A tyrosine on a helix near the N-terminus of the target, acyl-coenzyme A thioesterase 13 from Cucujiformia, marks the site examined here. Nonpolar side chains lie beside it, with a proline-containing loop on one flank and polar and charged residues on others. The binder is a helical miniprotein of 69 residues. All structures and outcomes below are predictions from a structural model, and none has been checked by experiment.

Target sequence: MSFGRTASQLNNYVKATKAFEKVLEKVTIISLEDGNCTAEMKVSKEHTNPLGGLHGGFSATLVDSISSFALVSHKNGAIPSVSVDIHITYLKGAKLDDEITIDARTIKTGKSLAFLEVLIKNKSTGELLVKGNHTKFFMHNI

Starting binder sequence: SILDFILKNADDVGQFYYLLLLIFVQSGGNEEKAKERLKEIKKYAKKAKKKSDDEGFDDFLEMIDELLQ

Structure prediction before any mutation:
């Protein structure tokens, strides 16, 4: 057994933090290892837009944060970093009470840049809802 | 390191759970190396607790003590 469970501590973080990631308090991190992070969430009212669907800005936050957690778990990714860009493709909506999965992967790390991908899917159907690409810049001199 | 950067300014219990995450990720299964960092984090968490009304620090410190056993 590993020395503690990385997913468990990440779950503790999102529930305990007073920082922006507090908005992820209803997200459950399933696994975090080797540059990959998988998570699940049931869509609650606070995650919805005025039309009752999953808010596009919240989806973008999932892409940003979950891929950043994935990167931190990569052997080359535990260096402070900032976002260069986030590209979001909204393919299909989700509704209140839908369960979604968020799968983030580190695609590539170079000396200065990391390239991350996130897929958000309906948990019961497997249907792709959102695809995100995230490029981060490593701040080696901090 | 990212851990040292955060530790220098950590003052909320969530940041300390994030620091725990970083220890587990960076230790690569090296329990002795991880425990040295846990002792360091415990010291900073005690200092932060003295300046905070967040009771979550007690739960955090209890977890750290269990990990150090």
């Amino acid at each position: 057994m590993s020395f503690g469970r990385t997913a468990s501590q990440l779950n503790n973080y999102v529930k305990a933090t007073k920082a922006f990631e507090k908005v992820l308090e209803k997200v459950t991190i399933i696994s975090l290892e080797d540059g990959n992070c998988t998570a699940e969430m049931k869509v609650s009212k606070e995650h919805t837009n005025p039309l009752g669907g999953l808010h596009g800005g919240f989806s973008a936050t999932l892409v940003d944060s979950i891929s950043s957690f994935a990167l931190v778990s990569h052997k080359n990714g535990a260096i402070p970093s900032v976002s260069v860009d986030i590209h979001i493709t909204y393919l299909k909506g989700a509704k209140l009470d839908d369960e979604i999965t968020i799968d983030a992967r580190t695609i590539k790390t170079g000396k200065s840049l990391a390239f991350l991908e996130v897929l958000i899917k309906n948990k019961s159907t497997g249907e792709l809802l959102v695809k995100g690409n995230h490029t981060k810049f490593f701040m080696h001199n901090i | 390191s990212i851990l040292d950067f955060i530790l220098k300014n950590a003052d909320d219990v969530g940041q300390f759970y994030y620091l725990l995450l970083l220890i587990f990720v960076q230790s690569g299964g090296n329990e002795e190396k991880a425990k040295e960092r846990l002792k360091e984090i415990k010291k900073y968490a005690k200092k932060a607790k003295k300046k905070s009304d967040d009771e979550g620090f007690d739960d955090f410190l209890e977890m750290i003590d269990e990990l150090l056993q």

The binder's second helix supplies most of the starting interface. Its Tyr17 and Tyr18 both rest against target Tyr13, and Leu20, Leu21, Phe24 and Val25 extend the contact surface. From the first helix, Ile2 meets the target's Ala78–Pro80 loop and Phe5 meets target Ile142, while binder Asp54 forms a salt bridge with target Lys18. Every swap is made in the binder, and each round is compared with the running best, initially this design.

Round 1 changes valine 13 to proline, tyrosine 18 to phenylalanine and glutamate 36 to lysine, and predicted binding is essentially unchanged. Without the hydroxyl, the ring at 18 keeps target Tyr13 and Phe69 and adds Leu10. Position 13 only grazes target Ala16 either way, and position 36, in the third helix, has no lasting contact. The swaps are not kept.

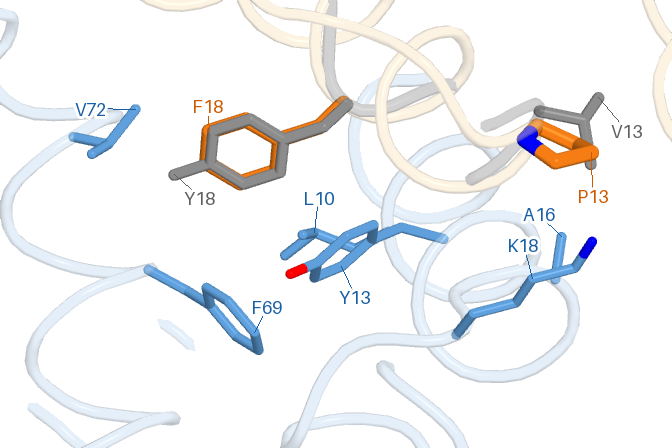
Tyrosine 18 to phenylalanine and valine 13 to proline near target Leu10, Tyr13, Ala16 and Phe69, with old side chains gray, new ones orange and target residues blue. In every panel, a dashed line is a polar contact in that particular model; the discussion ignores those that don't recur across predictions.

In round 2, tyrosine 18 to lysine with methionine 63 to phenylalanine is predicted to destabilize the complex severely. No reliable binding mode remains. A charged chain probably substitutes poorly for a ring against target Tyr13 and Phe69, although added bulk at 63, a fourth-helix position that skimmed target Gln9 and Asn12, may contribute.

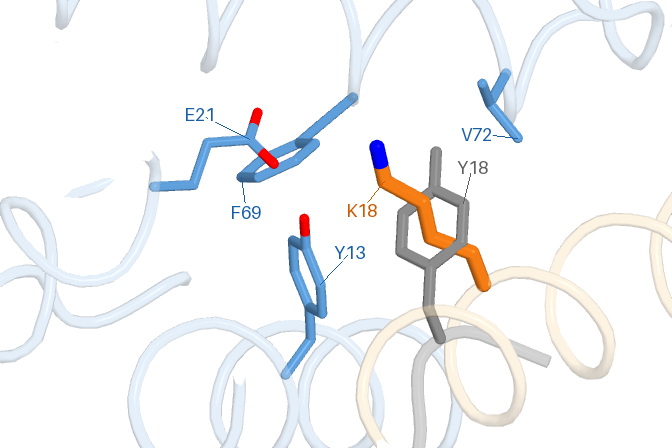
Tyrosine 18 to lysine, with target Tyr13, Glu21, Phe69 and Val72.

Round 3 combines glycine 14 to arginine, phenylalanine 24 to tryptophan and valine 25 to isoleucine, and underperforms badly in silico. The binder can no longer be placed with confidence. Gly14 lay close to target Tyr13, Ala16 and Thr17, Phe24 against Phe3, Arg5 and Gln9, and Val25 against Ser73. All three swaps enlarge the second helix's binding face, so crowding is plausible, but its source is unresolved.

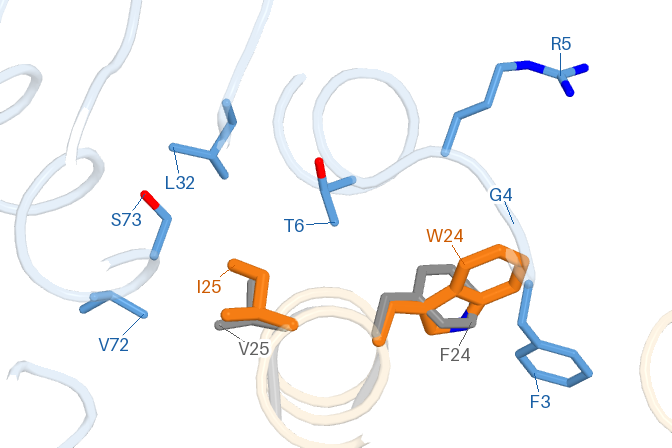
Phenylalanine 24 to tryptophan and valine 25 to isoleucine, laid onto the earlier pose near target Phe3, Arg5 and Ser73.

With isoleucine 2 to alanine and tyrosine 18 to histidine in round 4, predicted binding is much weaker. The model finds no dependable arrangement. Alanine offers little to cover the target's Ala78–Pro80 loop, and histidine brings a smaller, more polar ring to Tyr13 and Phe69. Either loss of nonpolar surface could be responsible.

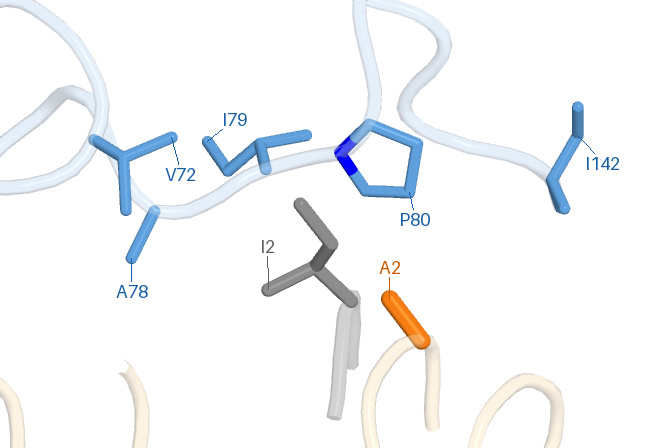
Isoleucine 2 to alanine, laid onto the earlier pose beside target Ala78, Ile79 and Pro80.

Round 5, tyrosine 17 to methionine and tyrosine 18 to valine, is predicted to destabilize the complex greatly. The binder's placement again becomes uncertain. The two rings had together covered target Asn12, Tyr13, Ala16 and Phe69, and a flexible chain beside a short branched one probably cannot reproduce their broad, flat surfaces.

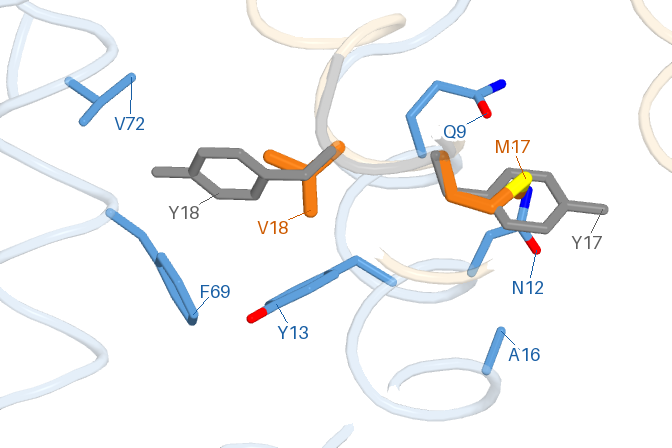
Tyrosine 17 to methionine and tyrosine 18 to valine, laid onto the earlier pose around target Asn12, Tyr13, Ala16 and Phe69.

Tyrosine 18 to glutamine, aspartate 54 to glutamate and methionine 63 to glutamine make up round 6, which underperforms in silico. Gln18 holds target Tyr13 but not Phe69. Glu54, in a loop, lacks the salt bridge to target Lys18 despite keeping its charge, and position 63 remains marginal. The binder shifts, and its first helix releases target Ala78, Pro80 and Ile142. Gains along the second helix, including a hydrogen bond to target Asn12, apparently do not compensate.

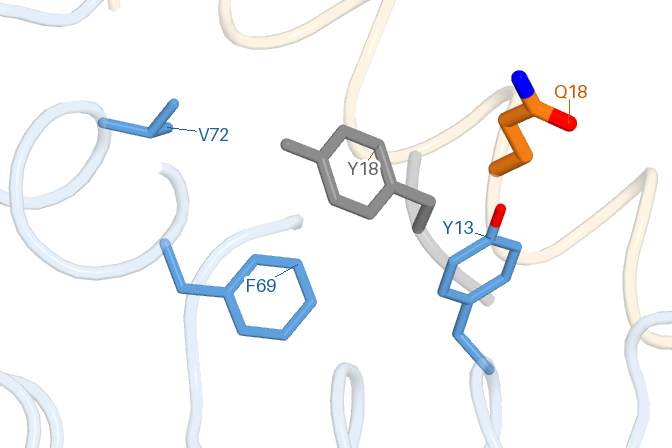
Tyrosine 18 to glutamine, with target Tyr13, Phe69 and Val72.

For round 7, glycine 14 to glutamate and phenylalanine 24 to leucine, predicted binding is far weaker. No convincing complex forms. Leucine removes the ring from target Phe3, Arg5 and Gln9, while glutamate puts bulk and charge where there was no side chain. As in round 3, position 14 may lack room, though neither round isolates it.

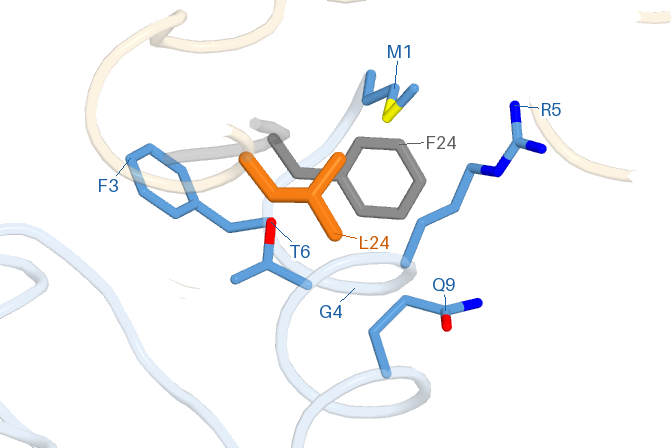
Phenylalanine 24 to leucine, near target Phe3, Arg5 and Gln9.

Round 8 introduces isoleucine 2 to valine, phenylalanine 5 to isoleucine and valine 13 to glutamate, and performs on a par with the running best in silico. The shorter Val2 retains only Pro80 of the target loop, Ile5 still reaches target Ile142, and Glu13 merely brushes target Ala16. The first helix seems to tolerate somewhat smaller nonpolar residues. The starting design stays in place.

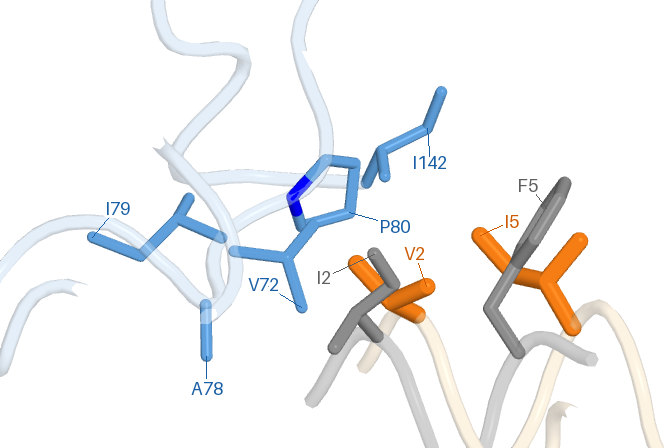
Isoleucine 2 to valine and phenylalanine 5 to isoleucine, beside target Ala78, Ile79, Pro80 and Ile142.

In round 9, tyrosine 17 to serine, lysine 35 to tyrosine and leucine 67 to valine are predicted to destabilize the complex. Serine only skims the target's Asn12 and Tyr13, where the ring had lain firmly, and is the likeliest cause, since positions 35 and 67 have little or no target contact. The second helix gains target Val72, but the binder loses Ala78, Ile142 and Phe69.

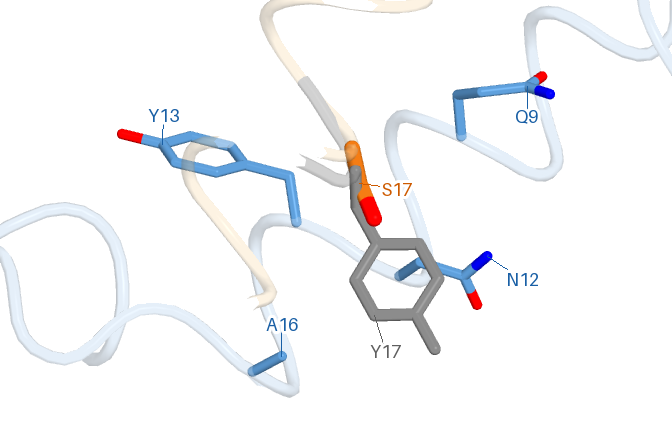
Tyrosine 17 to serine, facing target Gln9, Asn12, Tyr13 and Ala16.

Round 10 pairs isoleucine 2 with a change to leucine and valine 25 with a change to isoleucine, and predicted binding is much stronger. Leu2 keeps the target's Ala78–Pro80 loop and also reaches Val72, which the longer Ile25 meets from the second helix. Binder Phe5 adds target Pro80, while Phe24 gives up target Phe3. Closer nonpolar packing around Val72 is a likely explanation, though the swaps cannot be credited separately. This design becomes the running best.

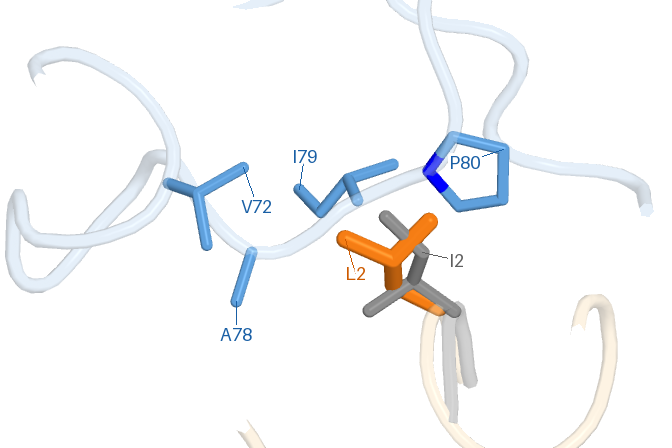
Isoleucine 2 to leucine, with target Val72, Ala78, Ile79 and Pro80.

Aspartate 12 to glutamate, phenylalanine 24 to leucine and phenylalanine 60 to valine, in round 11, leave predicted binding about level. In the loop before the second helix, Asp12 had hydrogen-bonded to target Thr17 and the Lys18 backbone; Glu12 simply rests against Lys18. Leu24 keeps target Arg5 and trades Gln9 for Met1 and Thr6, and position 60 has no steady contact. A backbone hydrogen bond gained between binder Leu2 and target Ala78 may offset the losses. Nothing is carried forward, but the tolerance of Leu24 here points toward position 14 in round 7.

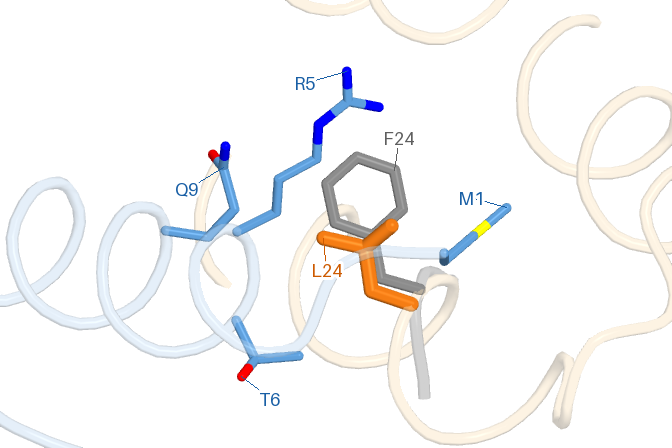
Phenylalanine 24 to leucine, with target Met1, Arg5, Thr6 and Gln9.

Round 12 applies tyrosine 18 to phenylalanine, glutamate 31 to aspartate and glutamate 32 to alanine, and outperforms the running best in silico. Phe18 adds target Val72 to Leu10, Tyr13 and Phe69, a largely nonpolar setting that should suit a ring without a hydroxyl. In the third helix, shortening position 31 removes a salt bridge to target Arg5, which instead bonds to the binder's Gly28 backbone; position 32 has no lasting contact. Phe18 was part of the neutral round 1, so the gain may depend on context or the accompanying swaps. All three are kept.

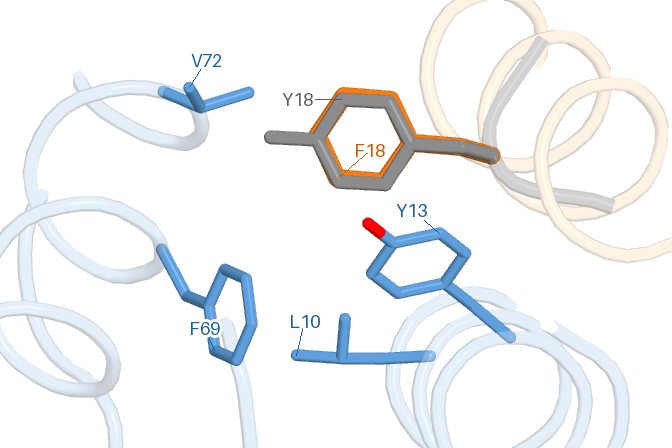
Tyrosine 18 to phenylalanine, among target Leu10, Tyr13, Phe69 and Val72.

Phenylalanine 5 to tyrosine and alanine 34 to methionine, in round 13, are predicted to stabilize the complex. Tyr5 lies on target Pro80 and Ile142 as phenylalanine did. Met34, in the third helix, just reaches target Arg5, and the Gly28 hydrogen bond disappears. These contacts do not explain the gain. Both swaps enter the running best.

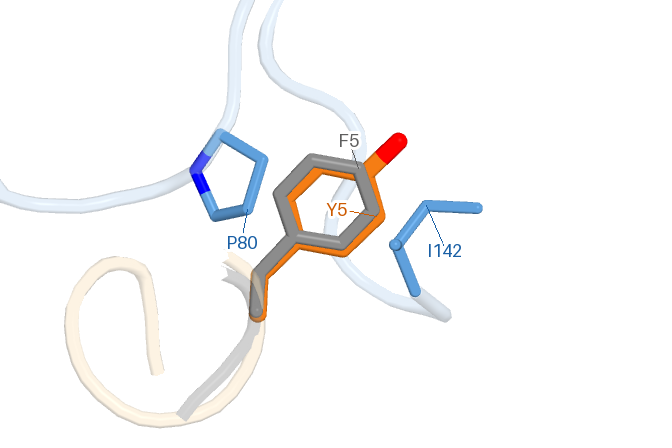
Phenylalanine 5 to tyrosine, beside target Pro80 and Ile142.

Round 14 makes the swaps tyrosine 5 to aspartate, tyrosine 17 to histidine and aspartate 54 to tyrosine, and underperforms by a wide margin in silico. Asp5 loses target Ile142 and scarcely meets Pro80, as might be expected of a short, charged residue on a nonpolar patch. Tyr54 forfeits the salt bridge to target Lys18. His17 hydrogen-bonds to target Gln9 but leaves Ala16, and the new bonding does not rescue the combination.

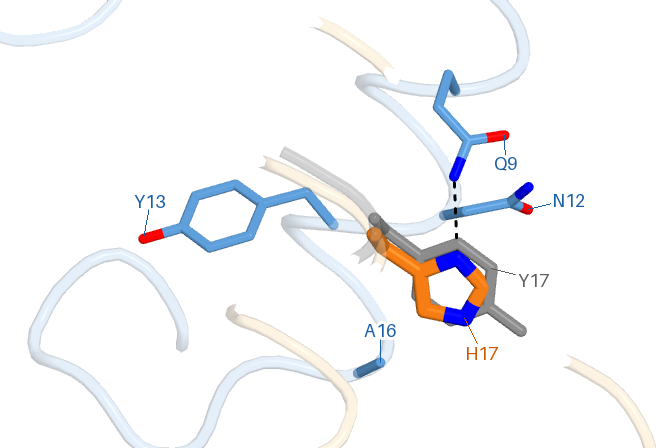
Tyrosine 17 to histidine, with target Gln9, Asn12, Tyr13 and Ala16.

After glutamine 15 to alanine and leucine 20 to isoleucine in round 15, predicted binding is weaker. Both lie in the second helix, where position 15 still grazes target Tyr13 and position 20 still sits against target Gln9. Binder Met63 even gains Gln9, so the contacts leave the decline unexplained.

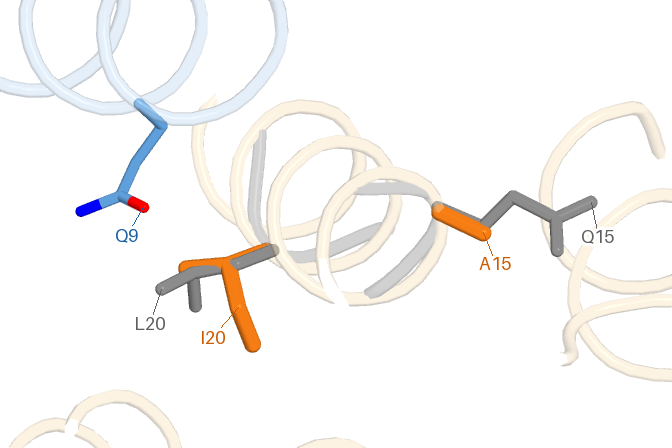
Leucine 20 to isoleucine and glutamine 15 to alanine, with target Gln9.

Round 16, phenylalanine 18 to leucine and phenylalanine 24 to leucine, is predicted to destabilize the complex. Leu18 retains target Tyr13 but loses Leu10, Phe69 and Val72, and Leu24 retains Arg5 but loses Gln9. Nonpolar character alone appears insufficient at 18, where a ring spans more of the site, although both swaps may contribute.

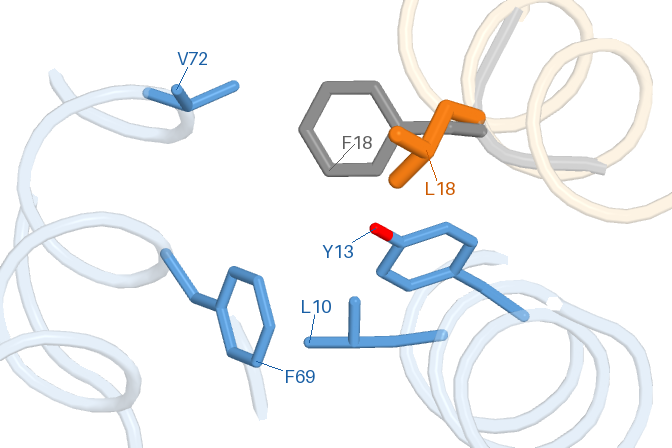
Phenylalanine 18 to leucine, with target Leu10, Tyr13, Phe69 and Val72.

Glutamine 15 to alanine, phenylalanine 24 to leucine and lysine 47 to glutamate together underperform in silico in round 17. Leu24 again lets go of target Gln9, without the replacement contacts seen in round 11. Ala15 stays marginal, and position 47, in the third helix, makes no steady contact. The lost packing may matter, but Ala15 also appeared in the weaker round 15.

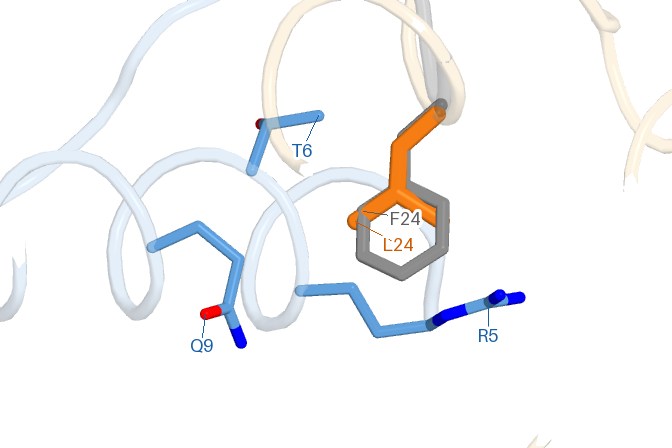
Phenylalanine 24 to leucine, near target Arg5, Thr6 and Gln9.

The best design overall comes from round 13. It carries Leu2, Tyr5, Phe18, Ile25, Asp31, Ala32 and Met34, its interface is modelled with confidence, and its predicted binding is far stronger than that of the starting design.

Final binder sequence: SLLDYILKNADDVGQFYFLLLLIFIQSGGNDAKMKERLKEIKKYAKKAKKKSDDEGFDDFLEMIDELLQ

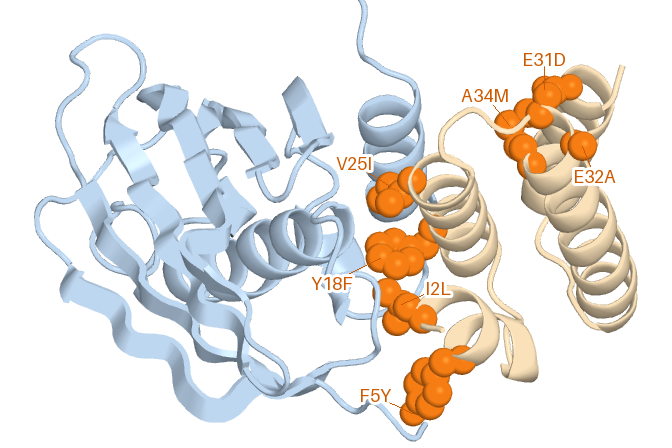
The whole final complex, with the target pale blue, the binder pale orange and side chains that differ from the start as orange spheres.

For this target, the predictions favor neighboring aromatic rings against its Tyr13: tyrosine at binder position 17, and phenylalanine or tyrosine at 18, reaching Leu10 and Phe69. They favor leucine at 2 together with isoleucine at 25 around target Val72 and the adjacent loop, and a sizeable nonpolar or aromatic residue at 5 over Pro80 and Ile142. The best design also retains Leu20 and Phe24 on target Gln9, the untested Leu21 on Thr6, Leu10 and Leu32, and aspartates at 12 and 54 for polar contacts with target Thr17 and Lys18. Leucine at 24 is tolerated in only one setting.

The predictions disfavor designs with smaller or more polar residues at 17 or 18, large side chains in place of Gly14, alanine at 2 or 15, aspartate at 5, or loss of the Asp54 salt bridge. Because every round combines swaps, each of these preferences is an inference.